# Substitutions in a minibinder against a bacterial DUF5655 domain-containing protein

The target was a bacterial DUF5655 domain-containing protein: MAKTSGEIEKEFIDTAKEKTGKSFQDWLKLVQSSGIEKRNDILEWLKKGHGLNHLQAQLITGIYLNNGNPVYINENALLENQFSKCPEMRSVFDSISKKIISSFQGTQLIPKKTYLSFTAVREFAAINVKPNEIRLGLDLGDEPFSETLQKSKLTGPMPRISHMLVFTEANQFDKNVMALLTNSYTRTNSKK

The starting minibinder was: MEELKKKLEKMSDEELEEILDAVSDRLNIYGLNPDEEPKESWTKRDNIIHYIAAGIDILKQLEQ

Folding the sequences together gives this model.
Amino acid sequence: MAKTSGEIEKEFIDTAKEKTGKSFQDWLKLVQSSGIEKRNDILEWLKKGHGLNHLQAQLITGIYLNNGNPVYINENALLENQFSKCPEMRSVFDSISKKIISSFQGTQLIPKKTYLSFTAVREFAAINVKPNEIRLGLDLGDEPFSETLQKSKLTGPMPRISHMLVFTEANQFDKNVMALLTNSYTRTNSKK
Amino acid sequence: MEELKKKLEKMSDEELEEILDAVSDRLNIYGLNPDEEPKESWTKRDNIIHYIAAGIDILKQLEQ
């Protein structure tokens, strides 16, 4: 029986002193005192500067960047937390999400820690929510970039997501967007 | 970690994608992903290698 992400997080919070030599609260204070703000820089500093493995470093970093609050223990909040500082984008997201789910057989919306995944056989689209825009990430291989189809700037562990589209309004989800989504879906969900 | 990345850098794109799929599938059992953000300087291949390396490190910790 595999542990859940919430159980993994709680266990580390409770055992950090035994496993690393510092309590979890002391790790948070250390990161705060460092003045480092970017996720990857904090991760690298903890791993290279303080000898932590990737899991330990990402759990400390995740909670630090979540205002000291556990990320995974509040499982029902994964989706809702992404809109807490982006309330105006919820209706745009709901509209886009509904169109994607209704258009591509077998697709589920799967909230992740830092992004929202659209997955059927595999992940073929991802969303980052920003205060004033939705970034829709797609797996389009070597498709050329353009003003509208940009190199992905989505944050999160999405190694296949290569391109992105930007939405400020739901009506920007047009035939061209649907064609690009269909391409991403076909590339990832029709393969052997 | 650094030794693993050097091994991965010698593999074909096809080999890397197979490893990526295996690592991703196992991480999904725990509901986790590596929390590294892609850097602007990284190619798609770089992103895959970093994901695999971090993912294997996580899995080693969870499955010891």
């Amino acid at each position: 029986m595999a542990k859940t992400s919430g159980e993994i997080e709680k266990e580390f919070i409770d055992t950090a002193k035994e496993k690393t030599g510092k309590s979890f609260q002391d790790w948070l204070k250390l990161v705060q005192s460092s003045g480092i703000e970017k996720r990857n820089d904090i991760l690298e500093w903890l791993k290279k500067g303080h000898g932590l493995n990737h899991l330990q470093a990402q759990l400390i970093t995740g909670i630090y960047l979540n205002n000291g609050n556990p990320v995974y223990i509040n499982e029902n909040a994964l989706l809702e937390n992404q809109f807490s500082k982006c309330p105006e984008m919820r209706s745009v997201f709901d509209s886009i999400s509904k169109k994607i789910i209704s258009s591509f057989q077998g697709t589920q919306l799967i909230p992740k820690k830092t992004y929202l995944s659209f997955t059927a056989v595999r992940e073929f689209a991802a969303i980052n929510v920003k205060p004033n825009e939705i970034r829709l990430g797609l797996d389009l291989g070597d498709e050329p970039f353009s003003e509208t189809l940009q190199k992905s700037k989505l944050t999160g562990p999405m190694p296949r997501i290569s391109h992105m589209l930007v939405f400020t309004e739901a009506n920007q989800f047009d035939k061209n967007v649907m064609a690009l989504l269909t391409n991403s879906y076909t590339r990832t969900n029709s393969k052997k | 970690m650094e030794e693993l990345k050097k091994k991965l850098e010698k593999m074909s794109d096809e080999e890397l994608e197979e490893i990526l799929d295996a690592v991703s599938d196992r991480l999904n059992i725990y509901g986790l992903n590596p929390d590294e953000e892609p850097k602007e300087s990284w190619t798609k291949r770089d992103n895959i290698i970093h994901y695999i390396a971090a993912g294997i490190d996580i899995l080693k910790q969870l499955e010891q």

All structures and effects on binding here are a computational model's best guesses, and none was measured.

## The binder's loop and helix 3

When L32→Y + D35→E + L62→F was introduced into the starting design, the first baseline, predicted binding was greatly weakened. The binder's L32 had rested against target S5 and Y72, its D35 had formed salt bridges with R39 and K113, and its L62 had touched I8 and L55. All three side chains grew, so crowding was possible, but the variant could not be placed reliably and no single culprit emerged.

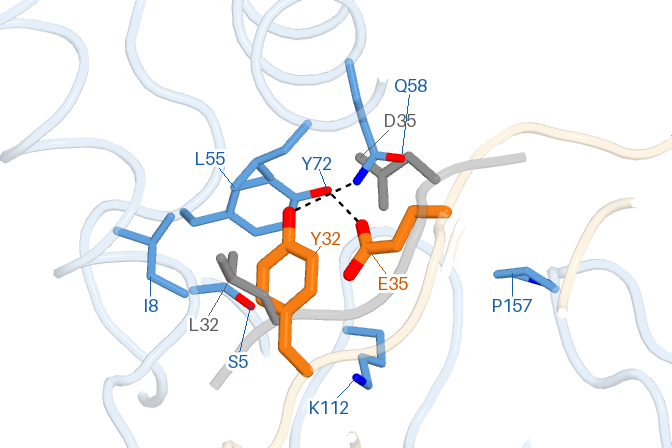
D35→E and L32→Y near target S5, Q58 and Y72, with old side chains in gray, new ones in orange and target residues in blue. These views use one predicted model apiece and draw its polar contacts as dashes; the text goes by what most predictions agree on, which may be fewer bonds.

The call for D35→Y + Y51→I + I58→Y was that predicted binding went sharply down. The binder gave up the loop charge that paired with target R39 and K113, lost the ring lying against target P157 and P159, and gained bulk beside target H54 and L55. Any of these could have hurt, and there was no trustworthy pose to distinguish them.

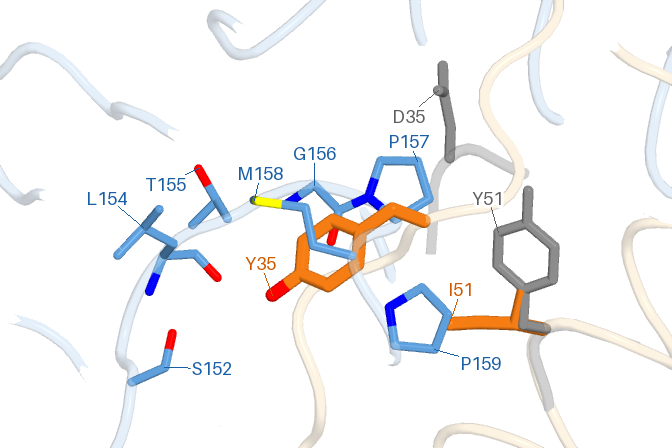
D35→Y and Y51→I laid onto the baseline pose, beside target T155 through P159.

The E36→L form of the binder was predicted to grip the target about as tightly as the baseline, and was not kept. This loop glutamate had only grazed target N40, L43, H54 and P157. Leucine settled against H54, apparently too small a gain to matter.

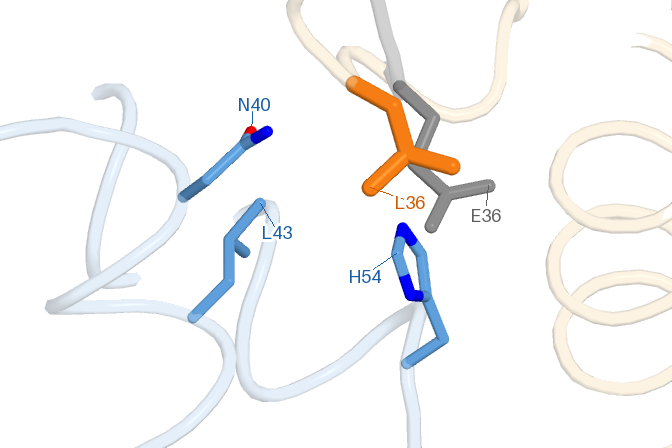
E36→L with target N40, L43 and H54.

## Helix 2 and the neighboring loop

D21→E + E36→F + A54→L rendered the binder more potent in predicted binding, and became the baseline. On helix 2, E21 kept the salt bridge to target R122 but lost the one to R160. The loop's F36 met target P157, and L54 on helix 3 offered target H54 a larger nonpolar surface than alanine had. Elsewhere, binder D35 gained a backbone hydrogen bond to H54, while binder E37 lost its bridge to target R39. Better nonpolar contact may have outweighed the lost charge pairs, though no substitution was isolated.

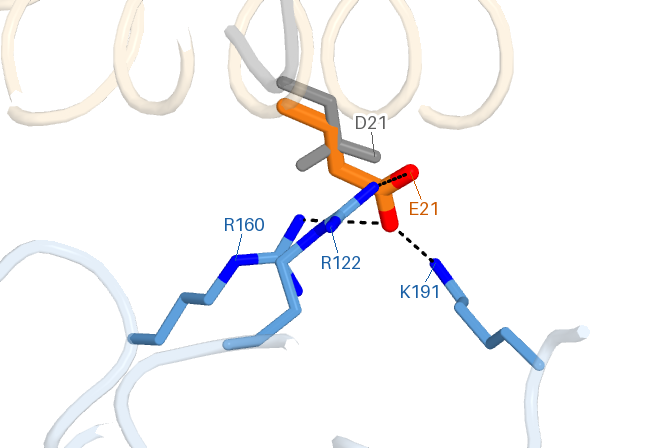
D21→E with target R122, R160 and K191.

When E17→L + D35→E was introduced, predicted binding was essentially unchanged, and the baseline stayed. Leucine removed a salt bridge from helix 2 to target R160. The binder's E35 preserved the bridges to target R39 and K113 and added a hydrogen bond to Y72. Either acid seemed acceptable at 35, although a gain and a loss could have cancelled.

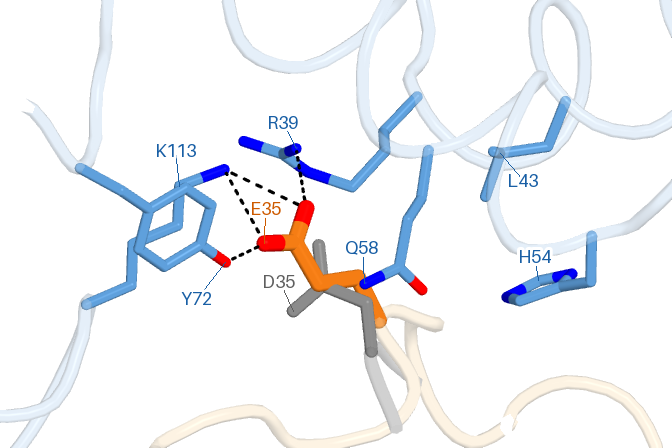
D35→E with target R39, Q58, Y72 and K113.

For S24→E, the call was that predicted binding went up. Serine on helix 2 had made no lasting contact, whereas glutamate formed salt bridges with target R122 and R160 and lay against M158. As the only substitution, it earned the credit, probably because it supplied both reach and a negative charge beside the arginines. It joined the baseline.

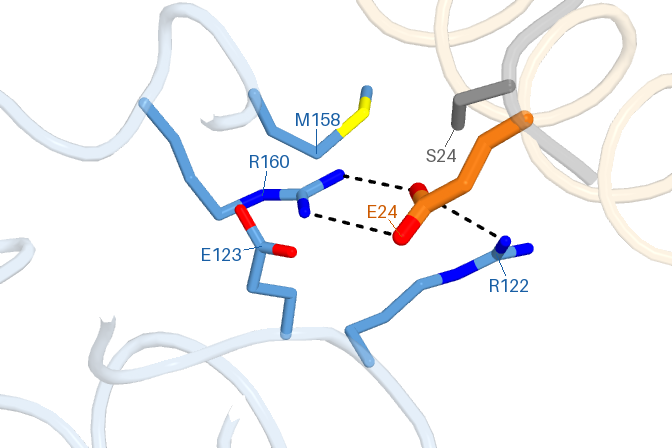
S24→E with target R122, M158 and R160.

## Around target N53, H54 and L55

The F36→L + E40→W + L54→K form was expected to hold the target about as tightly, and was not carried forward. Binder positions 36 and 40 kept their backbone hydrogen bonds to target G156 and K151 respectively, which may explain their tolerance of new side chains. The binder's K54 still leaned on target H54, although it brought a positive charge near target K47.

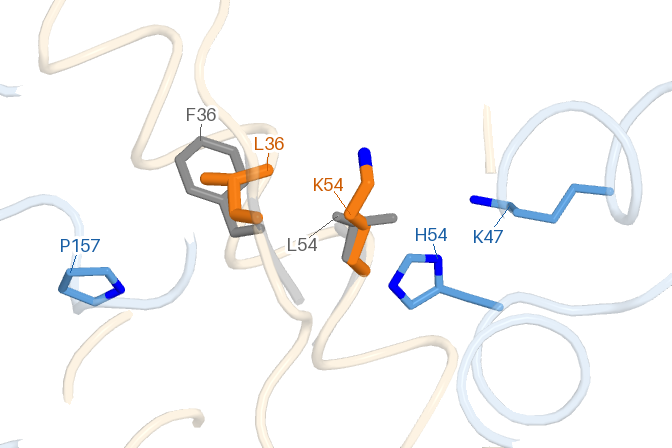
F36→L and L54→K with target K47, H54 and P157.

E37→D + Q61→E made for a stronger binder in the prediction, and both entered the baseline. The shorter D37 in the loop still touched target N40 and T155. On helix 3, E61 retained the hydrogen bond to target N53 and added contact with L55. These modest differences did not clearly explain the gain or show which substitution supplied it.

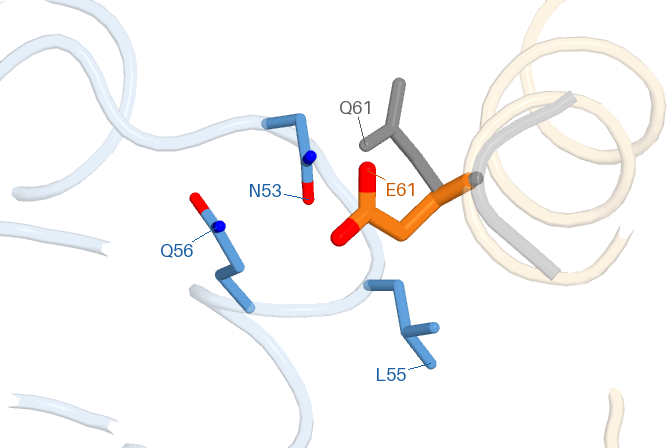
Q61→E with target N53, L55 and Q56.

When P34→I went into the baseline, modelled binding was severely weakened. With proline, this loop position had made a backbone hydrogen bond to target H54. Isoleucine lost it and only brushed target Q58 and G156, and new contacts from binder N33 and E61 did not compensate. Proline restricts the backbone, so it likely held the loop in a shape that suited the target.

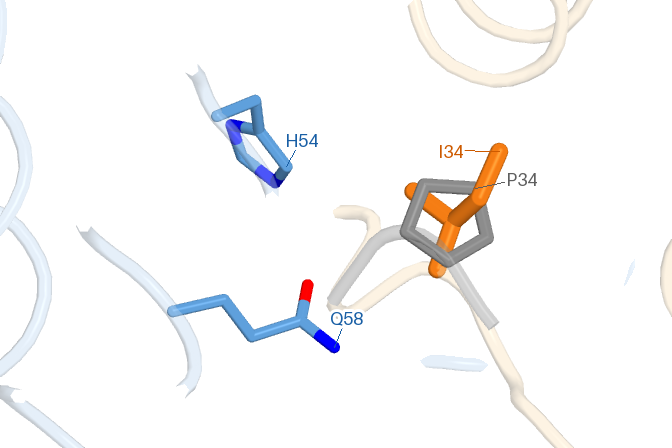
P34→I with target H54 and Q58.

## The target's P157 to R160 loop

The call on E24→M + N47→W was that computed binding went down. Methionine still touched target R160 but could not form glutamate's salt bridges to R122 and R160. Tryptophan on helix 3 extended the contact with target P159 to P157, while binder F36 lost its backbone bond to target G156. The drop fit the earlier benefit of an acid at 24, though tryptophan may have contributed.

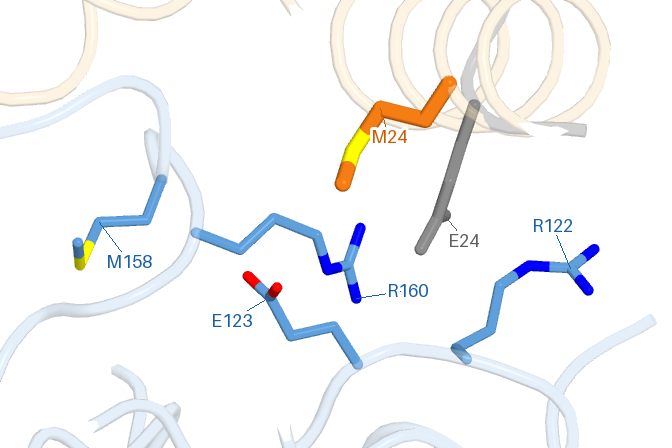
E24→M with target R122, M158 and R160.

The Y51→L + D57→Y + I58→R form was predicted to grip far less tightly. On the baseline's helix 3, Y51 had covered target M158 and P159, D57 had hydrogen-bonded to the backbone of target H54, and I58 had nestled against target H54 and L55. The variant had no dependable pose. Losing that hydrogen bond or putting a charge in a nonpolar contact were plausible causes, as was losing the ring at 51.

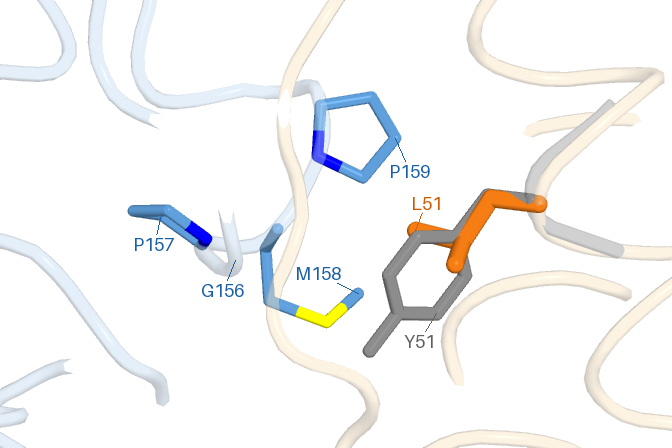
Y51→L laid onto the baseline pose, beside target G156 through P159.

## The target's N-terminal patch

E17→D + Y30→S + L62→F left the binder with much lower predicted affinity. Binder position 17 had hardly engaged the target in this baseline. Binder Y30, however, had lain against target A2 and I8 and shared a backbone hydrogen bond with S5, and serine kept only glancing contacts. The binder's F62 reached target A2 and K3 and kept I8, but left L55. Disruption of this patch seemed the likeliest cause.

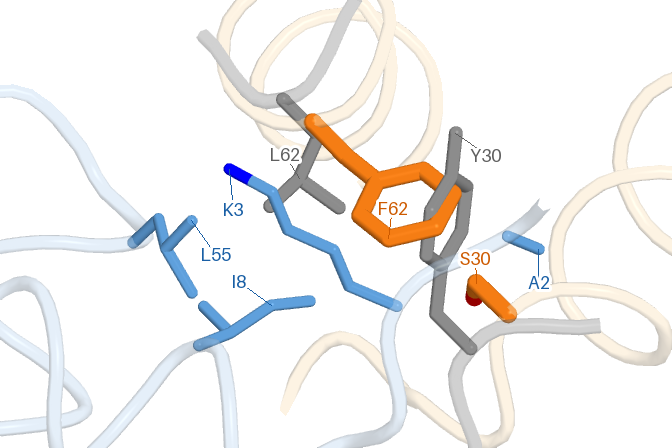
Y30→S and L62→F with target A2, K3, I8 and L55.

When L20→I + L32→F + N47→D was introduced, predicted binding became far weaker. The contacts offered little explanation: binder I20 still met target M158 and P159, binder D47 still met P159, and binder F32 added target L55 and L59 to its old partners. Binder E21 did lose a backbone hydrogen bond to target R122. A crowded ring at 32 or a partly buried charge at 47 might have been costly.

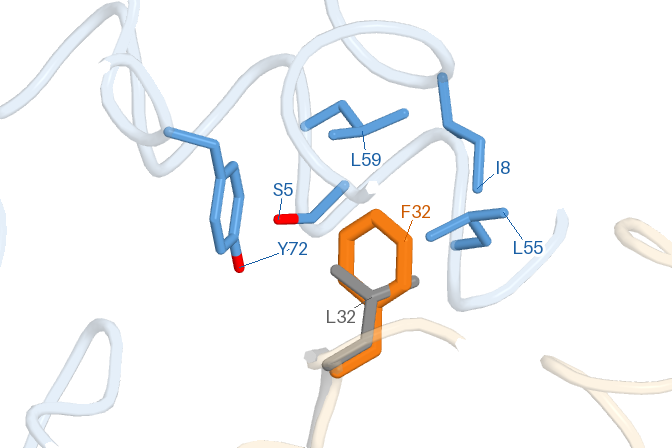
L32→F with target S5, I8, L55, L59 and Y72.

For Y30→Q + E61→H, the prediction was a steep fall in binding. Glutamine lost the backbone bond to target S5 and merely skimmed A2 and I8. Histidine stayed beside target N53 but gave up the hydrogen bond to it and the contact with L55. With both sites loosened, the blame could not be divided.

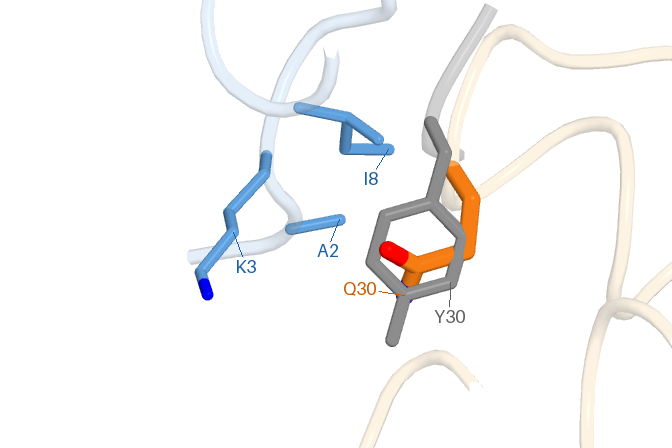
Y30→Q with target A2, K3 and I8.

## The binder's loop and its flanking helices

The D37→Y + P38→M form held the target less tightly in the model. Tyrosine kept contact with target N40 but lost T155. Methionine reached target P159 and S162, where proline had only grazed L154, and binder E21 again lost its backbone bond to target R122. Removing proline may have made the loop more flexible, at a cost the new contacts did not repay.

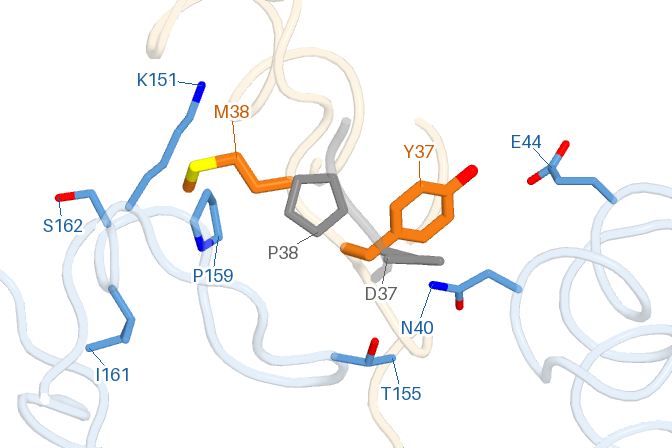
D37→Y and P38→M with target N40, T155, P159 and S162.

Y30→T rendered the binder less potent in predicted binding. Threonine preserved the backbone bond to target S5 and the contact with I8, but no longer reached A2. This lone substitution suggested that tyrosine's large ring mattered in itself. The drop was smaller than in the serine and glutamine trials, which lost the backbone bond but also carried other substitutions.

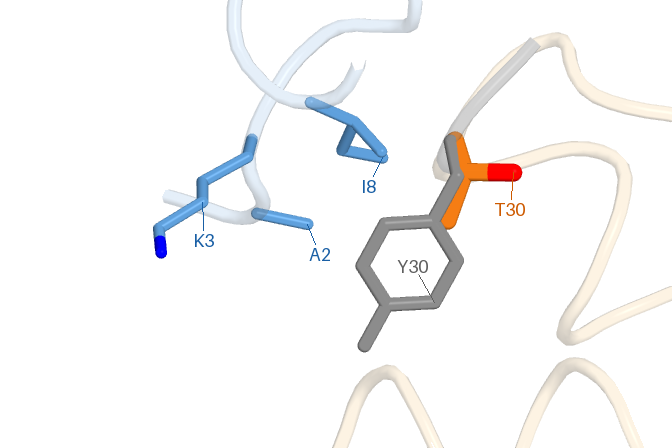
Y30→T with target A2, K3 and I8.

When Y51→L + D57→S + I58→W was introduced, computed binding was drastically weakened. The binder again lost its ring against target M158 and P159 and the aspartate bonded to target H54, while a bulky tryptophan replaced the isoleucine beside target L55. No reliable pose emerged, as in the other trials that changed 51 and 58 together, so their separate roles remained unresolved.

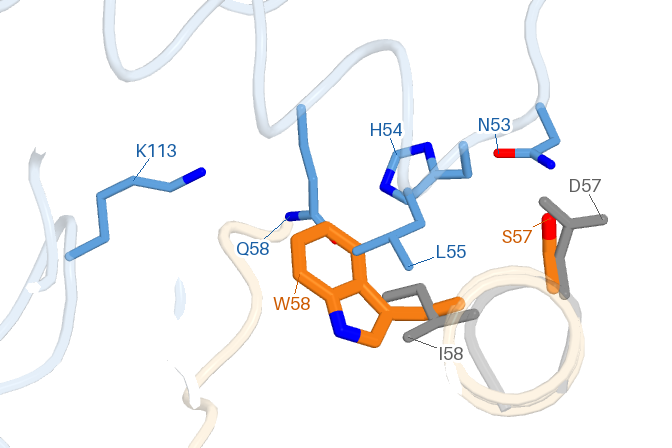
I58→W and D57→S laid onto the baseline pose, near target N53, H54 and L55.

The call for D25→W + N47→G was that predicted binding stayed flat, and the baseline stood. Neither new residue engaged the target steadily, so binder D25's salt bridge to target R122 and binder N47's contact with target P159 disappeared. Binder E24 also lost its bridge to R122, but binder E17 picked up both R122 and R160. The acids of helix 2 apparently could cover for one another.

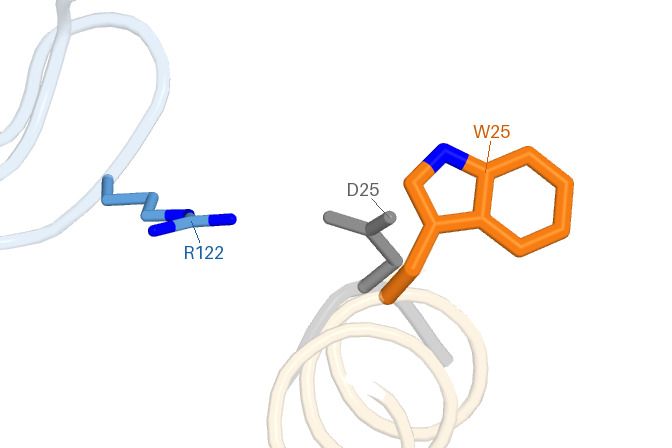
D25→W with target R122.

## The interface as a whole

The best design carried D21→E + S24→E + E36→F + E37→D + A54→L + Q61→E and was predicted to bind far better than the start: MEELKKKLEKMSDEELEEILEAVEDRLNIYGLNPDFDPKESWTKRDNIIHYIALGIDILKELEQ

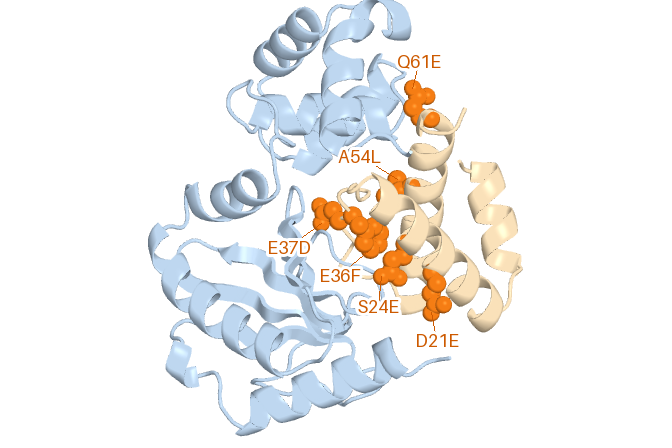
The final complex, with the target in pale blue, the binder in pale orange and side chains that differ from the start as orange spheres.

The predictions favored an acidic face on helix 2 opposite target R122 and R160, with glutamate at binder position 24 the clearest single gain. They also favored the binder's tyrosine at 30 against target A2 and I8, supported by leucines at 32 and 62. In the binder's loop, they favored proline at 34 and an acid at 35 near target K113, while 36 and 40 tolerated other side chains.

On helix 3, the favored set was Y51 against target M158 and P159, with the binder's L54, D57, I58 and E61 around target N53, H54 and L55. That evidence came only from combined substitutions, and 54 also accepted lysine.

The predictions argued against replacing binder P34 or shrinking Y30 and, less directly, against removing the charge at 24, losing the ring at 51 or enlarging 32, 58 or 62. They favored well-placed acids, a preserved loop shape and snug nonpolar side chains over larger ones that simply touched more of the target.